An antibody Fv against a DUF3263 domain-containing protein

Target, a DUF3263 domain-containing protein from an Acidimicrobiia bacterium: MLTSLERSLLDFERWWWWLPGPKDRDIQVAFGFGAAHYYRLMRGLLDEPAAFAYDPLTVLRLRRVRERVAGSAARKVGDLR

Starting Fv: VH: QVQLVQSGAEVKKPGSSVKVSCKASGGSINNGLISWVRQAPGQGLEWMGWIYAYYGLANYAQKFQGRVIITADESSNTAYMELNSLKSEDTAVYYCAKITGYRDDGEYRPGPLPFPIWGQGTMVTVSS VL: DIVLTQTPLSLPVSLGDQASISCRSSQSVPSFLGITFVHWYLQKPGQSPKLLIYKASNRESGVPDRFSGSGSGTDFTLKISRVEAEDLGVYFCSQMSMPLEVTFGAGTKLELK

Modelled complex:
């Protein structure tokens, strides 16, 4: 099961998607910690089955963002799951 | 300025399918999302679903889940809506509408303006 | 599932009248960082809907200042200070609940008496 913080991270991603930013400022406002810590937590969360069960569309979007940042168009989609 | 041009009117028999196209110009379909909204004669607006072409992600209203397929072809800058198992109640004008998104860190995001850009509409008539 | 109820469904007016259209949601429309995703559209006969007001109170480019939007939570209002002939048509409110759902009110027809 997801912790309260983990649910809050996914909820933030869900809603922030619609906003102009900047994201690092809005992270600091929402959580009281910096963007580096936020992204470390998100990296650990993104592949958890419970995260996908909680918000599959947000998790799928974030996994595809990871794929586009980490690789070229030739990278297989399966590498990101 | 982005413009959306839809395919022409169609007359269909019950039980068949229709596929309506929505071609974007003046901007990429990858920038933001394309949504489909229909309006039966004399009725209000009904959201059907949307697609993020850039991510290859679609989402559908529960009423249409299993009957609608929304797709995009980046090479032709065109989105499509296919509605299957047509009934007379599906007679409507079908609109595509676009949120022009932000481009940030190499990704497209929806902007704060829901559906500032609409296609001209496609009349689909389902009659026996 | 959020349901939007518009009142009135028909609003007969004389030109120059003030008009007020209500949109009430079945549950509080979410806000995030102070932003509420409730929007207003005008559809004239034979035309596609046109965005008028976004995020409850912001006028879209080219929309005259006689249009104003307000509200939060469950209650939202569109006002027209002096109705002109070009304002006639059907007004829809809508909301966008993240991540999955756009809903519309049934519409309010602004028409001449």
């Amino acid at each position: 099961m997801l912790t309260s913080l983990e649910r809050s991270l996914l909820d933030f991603e869900r809603w922030w998607w619609w906003l102009p930013g900047p994201k690092d400022r809005d992270i600091q406002v929402a959580f009281g910690f910096g963007a580096a810590h936020y992204y470390r937590l998100m990296r650990g969360l993104l592949d958890e089955p419970a995260a996908f069960a909680y918000d599959p569309l947000t998790v799928l979007r974030l996994r595809r963002v990871r794929e586009r940042v980490a690789g070229s168009a030739a990278r297989k989609v399966g590498d990101l799951r | 300025q982005v413009q959306l041009v839809q395919s022409g009117a169609e007359v269909k028999k019950p039980g068949s399918s229709v596929k309506v196209s929505c071609k974007a110009s003046g901007g990429s379909i990858n920038n933001g999302l394309i949504s489909w909204v229909r309006q039966a004669p004399g009725q209000g607006l009904e959201w059907m679903g949307w697609i993020y072409a850039y991510y290859g992600l679609a989402n559908y209203a529960q009423k249409f889940q299993g009957r609608v397929i929304i797709t995009a072809d980046e090479s032709s800058n065109t989105a499509y809506m296919e509605l299957n198992s047509l009934k007379s109640e599906d007679t409507a004008v079908y609109y595509c509408a676009k949120i022009t998104g932000y481009r940030d860190d190499g990704e497209y995001r929806p902007g704060p303006l829901p559906f500032p850009i609409w296609g001209q509409g496609t009349m689909v008539t389902v009659s026996s | 599932d959020i349901v939007l109820t518009q009142t009135p469904l028909s609003l007969p007016v004389s030109l120059g009248d003030q008009a007020s259209i209500s949109c009430r949601s079945s549950q509080s429309v979410p806000s995030f960082l102070g932003i509420t995703f409730v929007h207003w559209y005008l559809q004239k006969p034979g035309q596609s809907p046109k965005l008028l007001i976004y995020k409850a109170s912001n006028r879209e480019s080219g929309v005259p200042d006689r249009f104003s939007g307000s509200g939060s939570g469950t209650d939202f209002t569109l006002k027209i200070s002096r109705v002109e002939a070009e304002d006639l048509g059907v007004y829809f409110c809508s909301q966008m609940s993240m991540p999955l759902e756009v809903t519309f009110g049934a519409g309010t027809k602004l028409e001449l008496k």

The largely helical site had two parts. Target W15, W16, W17, W18 and L19 formed a hydrophobic patch, met by VL CDR1 and CDR3 and all three VH loops, while target L57 to R68, a stretch rich in arginine, faced VH CDR2. Binder residues are labelled VH or VL and numbered sequentially along each chain; unlabelled residues belong to the target. All structures and binding outcomes were computed rather than measured.

1. With VH G56L + VL F32D + VL L33V, the Fv was predicted to bind less strongly than its parent, the starting design. In the parent, VL F32 lay against F12, W15, W16 and L19, VL L33 touched L19 and D26, and the VH G56 backbone hydrogen-bonded to R64. The variant could not be placed reliably. A carboxylate among hydrophobic rings was a plausible cause, although no substitution was isolated.

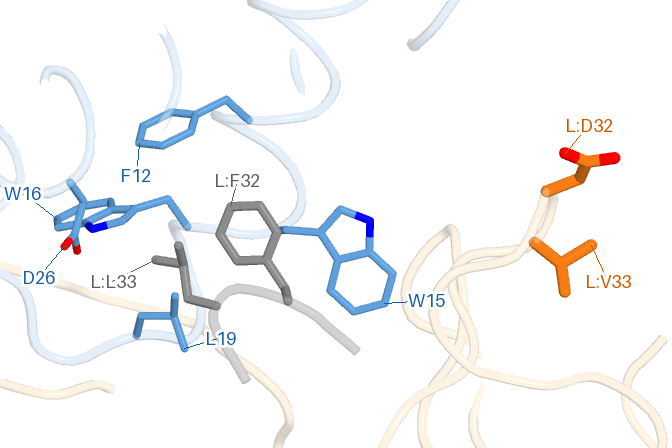
VL F32D + VL L33V near target F12, W15, W16, L19 and D26, overlaid on the parent's pose, with old side chains gray, new ones orange and target residues blue. Each close-up shows one of several predicted models, with close polar atoms joined by dashes; the discussion ignores those that don't recur across predictions.

2. Modelling suggested that VL L100Q enhanced recognition of the target. The CDR3 leucine had made no consistent contact, whereas glutamine reached target L57, and neighbouring VL P99 gained contact with W18. A flexible, polar side chain may have suited this position better than a branched hydrocarbon. This design became the parent.

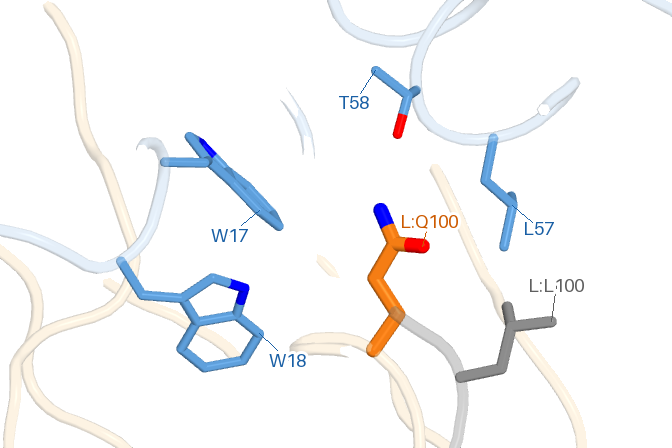
VL L100Q with target W17, W18, L57 and T58.

3. Where VH L33F was made, predicted affinity fell. The CDR1 leucine had rested on W18, and no dependable arrangement emerged with phenylalanine. The larger, rigid ring may have crowded the tryptophan. Leucine was retained.

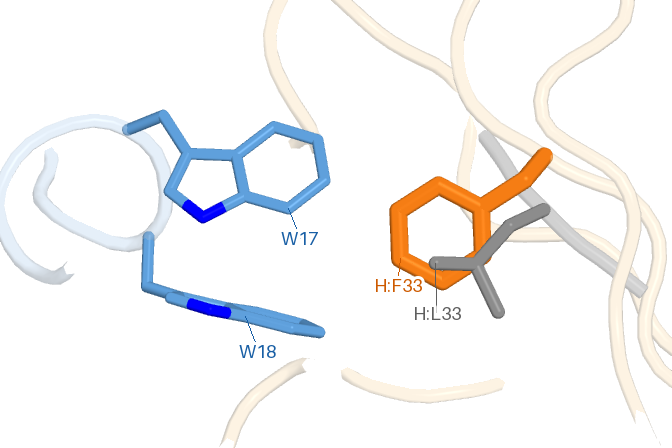
VH L33F beside target W17 and W18.

4. In the modelled complex, VH P110W was a strongly affinity-reducing change. The CDR3 proline had fitted against W17 and W18, but the variant's binding geometry was uncertain. Tryptophan both added bulk and removed a backbone constraint, either of which could have spoiled the fit. Proline stayed.

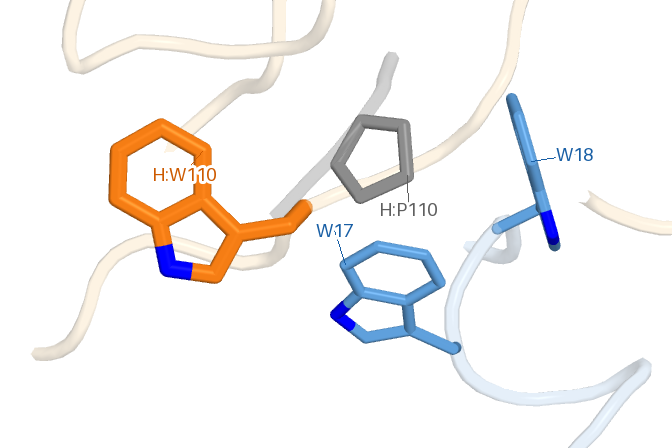
VH P110W overlaid on the parent's pose, with target W17 and W18.

5. In the VL L33R variant, predicted binding was weaker than in the parent. This CDR1 leucine had touched L19 and D26. Arginine could in principle pair with the aspartate, but no reliable structure supported such a bridge, and the nonpolar contact with L19 may have mattered more. The substitution was dropped.

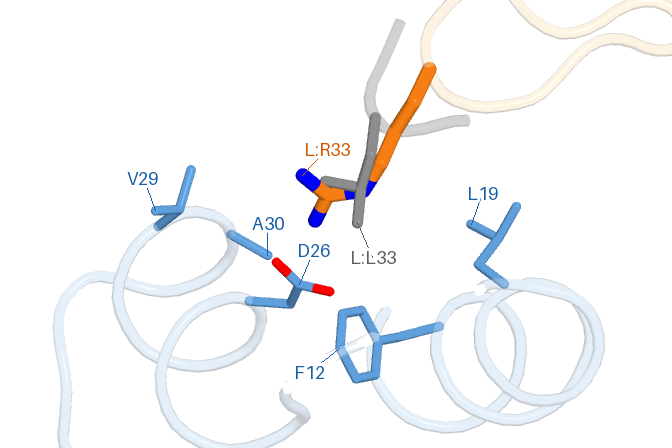
VL L33R among target F12, L19, D26, V29 and A30.

6. After VH E107M, computed affinity roughly held. The CDR3 glutamate had only grazed V69; methionine lay against both V65 and V69, and VH L57 gained contact with L60. Although methionine suited the valines chemically, the added contacts brought no clear advantage, and the parent was kept.

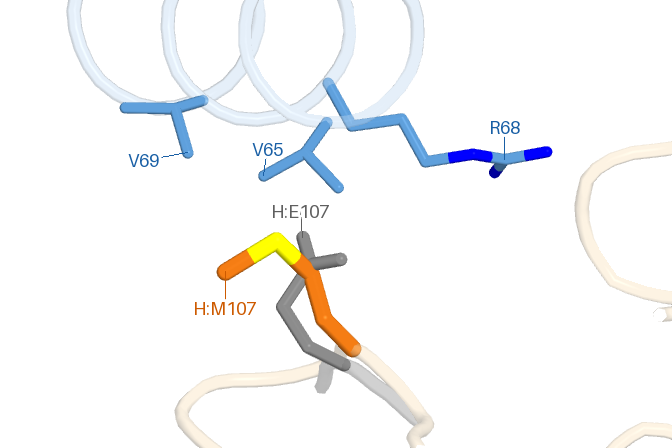
VH E107M with target V65, R68 and V69.

7. Carrying VH Y102I + VL L33P + VL Q100W, the Fv was expected to bind less strongly. The original residues had contacted, respectively, L19 and P20, L19 and D26, and target L57. The new contacts could not be assigned. Proline may have distorted VL CDR1, or tryptophan overfilled its space, but the effects were inseparable. The parent stood.

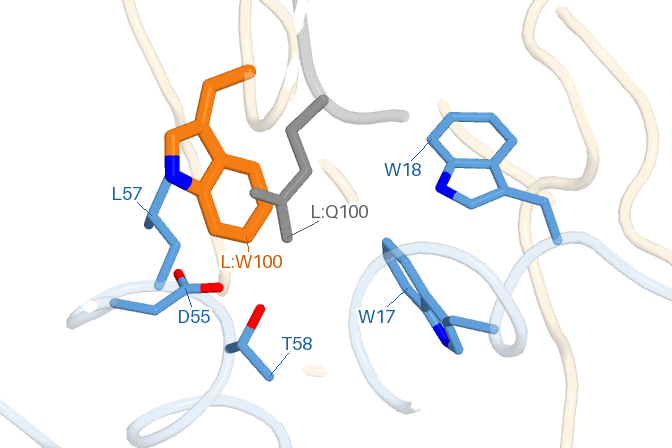
VL Q100W overlaid on the parent's pose, near target W17, W18, L57 and T58.

8. The model suggested that VL M96V hindered recognition. The CDR3 methionine had reached W18, and the variant gave no trustworthy complex. Valine, shorter and branched close to the backbone, probably could not span the same distance. It was not adopted.

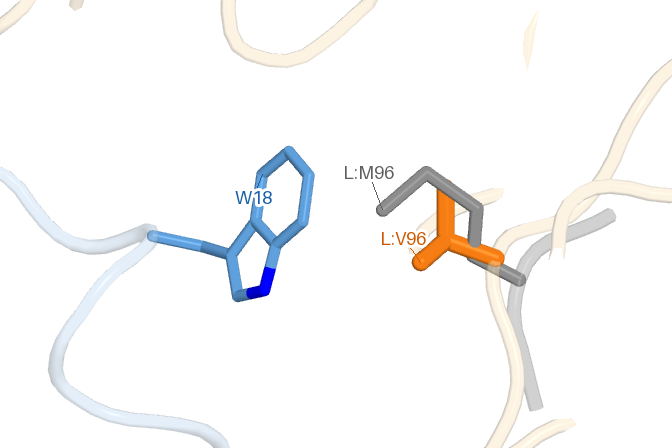
VL M96V beside target W18.

9. Where VH R109M + VL F32Y was introduced, predicted affinity dropped. VH R109 had lain against W16 and W17 and hydrogen-bonded to the backbone of W17 and L19, bonds a methionine side chain cannot donate. Tyrosine added a hydroxyl where VL F32 had met four hydrophobic residues. Either change could have been costly, and no reliable structure distinguished them. Both were discarded.

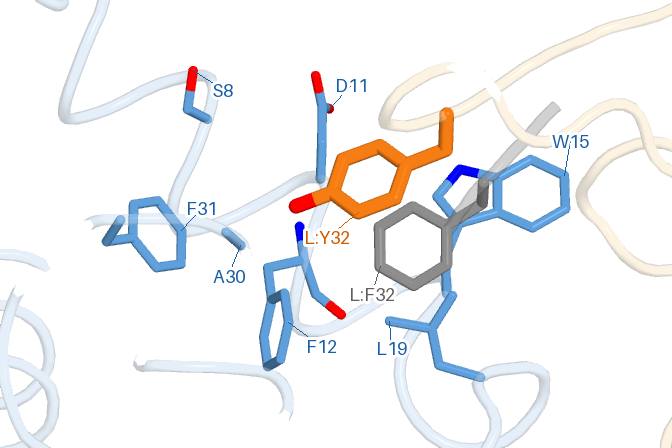
VL F32Y with nearby target residues, including F12, W15 and L19.

10. For the Fv in complex with the target, VH Y54R + VH L57Y was computed to be affinity-reducing. In the parent's CDR2, VH Y54 had contacted R68 through packing and a backbone hydrogen bond, and VH L57 had lain along R61 and R64. The variant's placement was unresolved. Positive charge near three arginines, or added bulk, may have been responsible. The parent was unchanged.

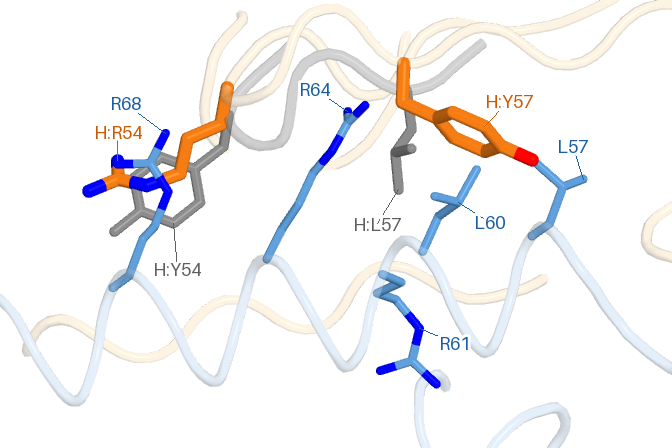
VH Y54R + VH L57Y overlaid on the parent's pose, with target L57, L60, R61, R64 and R68.

11. In the VH G106Y + VL V102F variant, predicted binding was far stronger than in the parent. Neither CDR3 position had made a lasting contact. Now VL F102 met W18, and VH Y106 brushed V65 and V69. W17 gained contact with VH Y55 and a backbone hydrogen bond from VH Y108, and VL Q100 reached R14, while VH Y55 and VH L57 lost packing against R64, and VH I99 against W18. The new rings plausibly filled vacant space, though their separate contributions were unknown. This design became the parent.

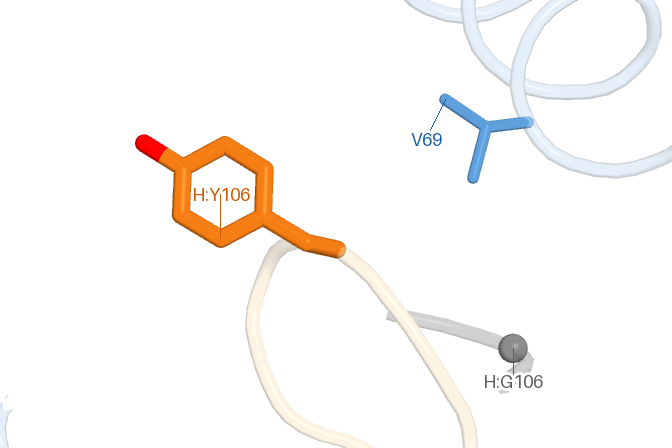
VH G106Y near target V69, with the earlier binder overlaid on the new pose.

12. As a result of VH R109Y + VL L33I, computed affinity decreased sharply. In this parent, VH R109 had hydrogen-bonded to the backbone of W16 and L19, and VL L33 still touched L19 and D26. No credible complex emerged. Tyrosine could hardly reproduce arginine's several hydrogen bonds, a likely cost, although the isoleucine may have contributed. Neither was kept.

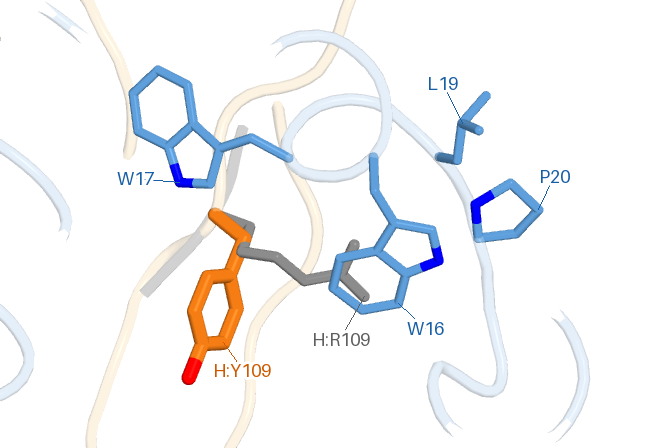
VH R109Y overlaid on the parent's pose, with target W16, W17, L19 and P20.

13. With VL P30L + VL M96L + VL Q100E, the Fv was predicted to bind far less strongly. Both leucines preserved their predecessors' contacts, the first with W15 and the second with W15 and W18. Glutamate, however, lost the glutamine's contacts with target R14 and L57 and its hydrogen bond to T58, and the VH contacts around W17 shifted. This pointed to the exchange of amide for carboxylate, without proving it responsible. The parent remained.

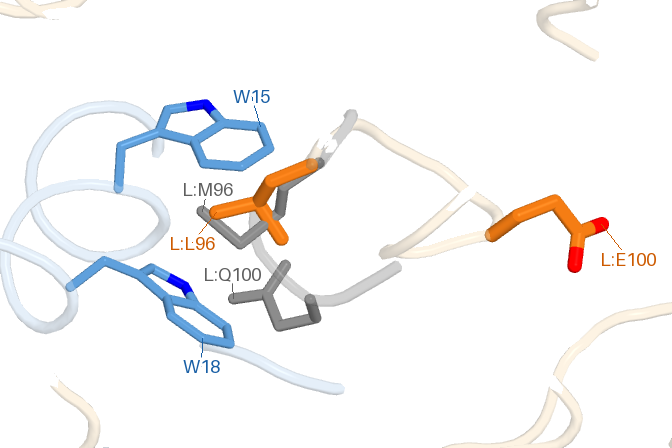
VL M96L + VL Q100E near target W15 and W18, with the earlier binder overlaid on the new pose.

14. Modelling suggested that VH I99T + VH Y102I + VL M96L enhanced recognition. VH I102 settled against P20, which tyrosine had only skimmed; VH T99 remained marginal to W18, and VL L96 kept W15 and W18. VH L33 gained W17 and VH Y52 gained R61, while VH Y55 and VH Y108 lost their interactions with W17. No single substitution could be credited. Two had appeared in designs 7 and 13, showing that an unfavourable combination need not condemn each member. All three were carried forward.

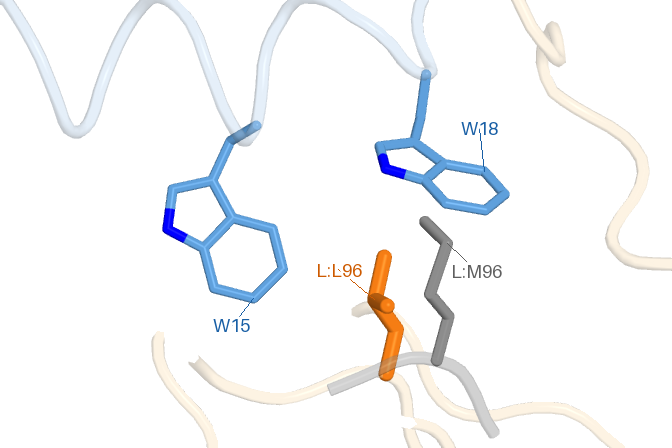
VL M96L with target W15 and W18.

15. Where VH Y108I + VL I35T + VL M98P was made, predicted affinity was essentially preserved. VH position 108 had no stable contact before or after, VL T35 kept L19, and VL P98 kept R14 and W15. Gains elsewhere, including a VH G56 backbone hydrogen bond to R64, may have balanced lost VH CDR3 packing against P20, R61 and R68. The parent was retained.

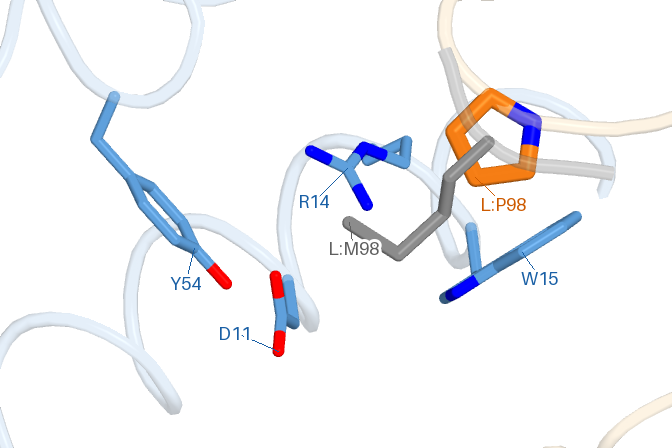
VL M98P with target D11, R14, W15 and Y54.

16. In the modelled complex, VH P114N was an affinity-reducing change. The proline had made no regular contact, and asparagine merely grazed W18. Yet VH E107 lost its hydrogen bond to W17 and approached the like-charged E13, and VH Y52 lost R61. Proline, which was kept, may therefore have acted indirectly by shaping CDR3.

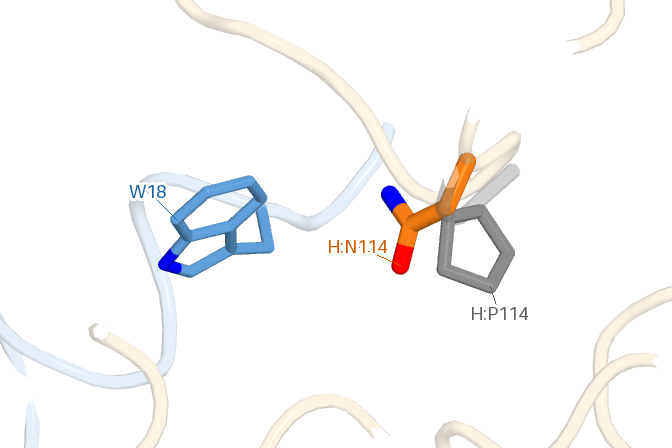
VH P114N near target W18.

17. In the VL I35T variant, predicted binding was about as strong as in the parent. Threonine, also branched and bearing a methyl group, maintained the CDR1 contact with L19. VL L33 gained contact with L19 too, while VH R109 lost its hydrogen bond to the W16 backbone. The position apparently tolerated some polarity, but the parent stood.

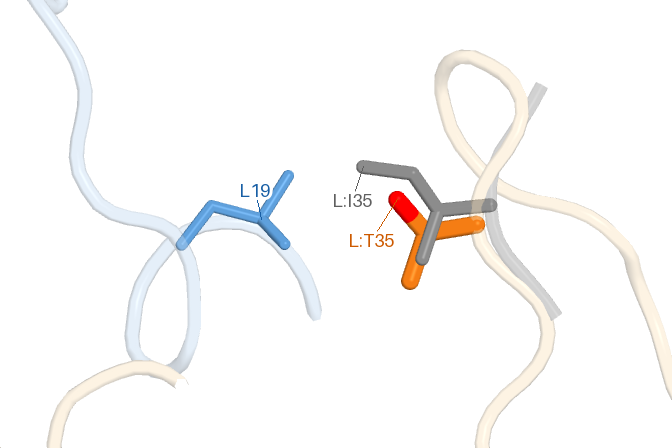
VL I35T beside target L19.

18. As a result of VH I29V + VH Y52V + VH L113G, computed affinity decreased. Of these positions, only VH 52 consistently touched the target, and valine there kept W17 but no longer reached R61. That loss offered one explanation; greater CDR3 flexibility from glycine offered another, since several of that loop's contacts shifted. The variant was set aside.

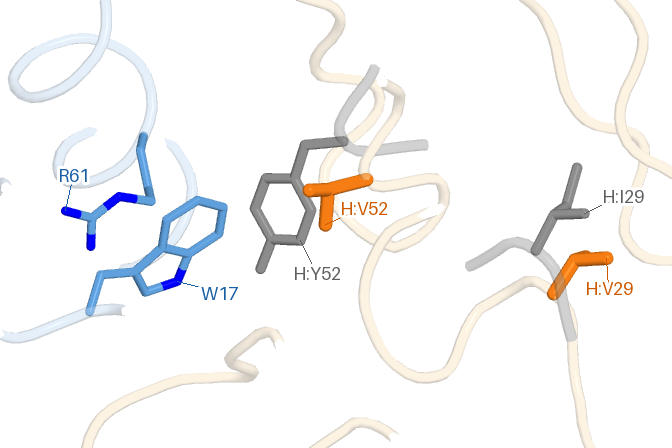
VH I29V + VH Y52V with target W17 and R61.

The best overall was design 14, predicted to bind far more strongly than the starting Fv, with a confidently modelled interface. It carried VH I99T + VH Y102I + VH G106Y + VL M96L + VL L100Q + VL V102F.

Final Fv: VH: QVQLVQSGAEVKKPGSSVKVSCKASGGSINNGLISWVRQAPGQGLEWMGWIYAYYGLANYAQKFQGRVIITADESSNTAYMELNSLKSEDTAVYYCAKTTGIRDDYEYRPGPLPFPIWGQGTMVTVSS VL: DIVLTQTPLSLPVSLGDQASISCRSSQSVPSFLGITFVHWYLQKPGQSPKLLIYKASNRESGVPDRFSGSGSGTDFTLKISRVEAEDLGVYFCSQLSMPQEFTFGAGTKLELK

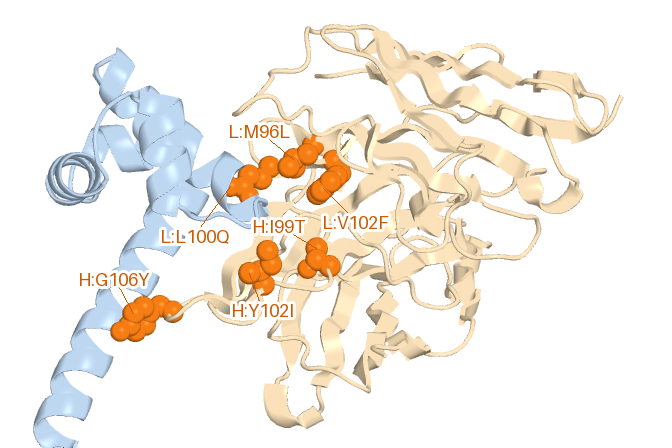
The final complex, with the target pale blue, the binder pale orange and side chains that differ from the start as orange spheres.

The predictions favoured a closely fitted, mostly nonpolar surface around the target's tryptophans. VH L33 and VH P110 covered W17 and W18, VL F32 met F12, W15, W16 and L19, and VL F37 and a leucine or methionine at VL 96 met W15 and W18. The largest gain came from adding aromatic rings together at the previously unengaged VL 102 and VH 106, which finally lay against W18 and against R68, V69 and S72, respectively.

The favoured polar residues were arginine at VH 109, bonded to the target backbone, and neutral glutamine at VL 100, bonded to T58. The arginine-rich helix was met by VH Y52, VH Y54, VH Y55 and VH L57. VH E107 formed a salt bridge with R61 in the final model, although methionine had served about as well in an earlier parent.

Single substitutions argued against large rings at VH 33 and VH 110, valine at VL 96, arginine at VL 33 and asparagine in place of VH P114. Combined substitutions argued, less certainly, against acids at VL 32 or VL 100, arginine at VH 54, shortening VH Y52 and replacing VH R109.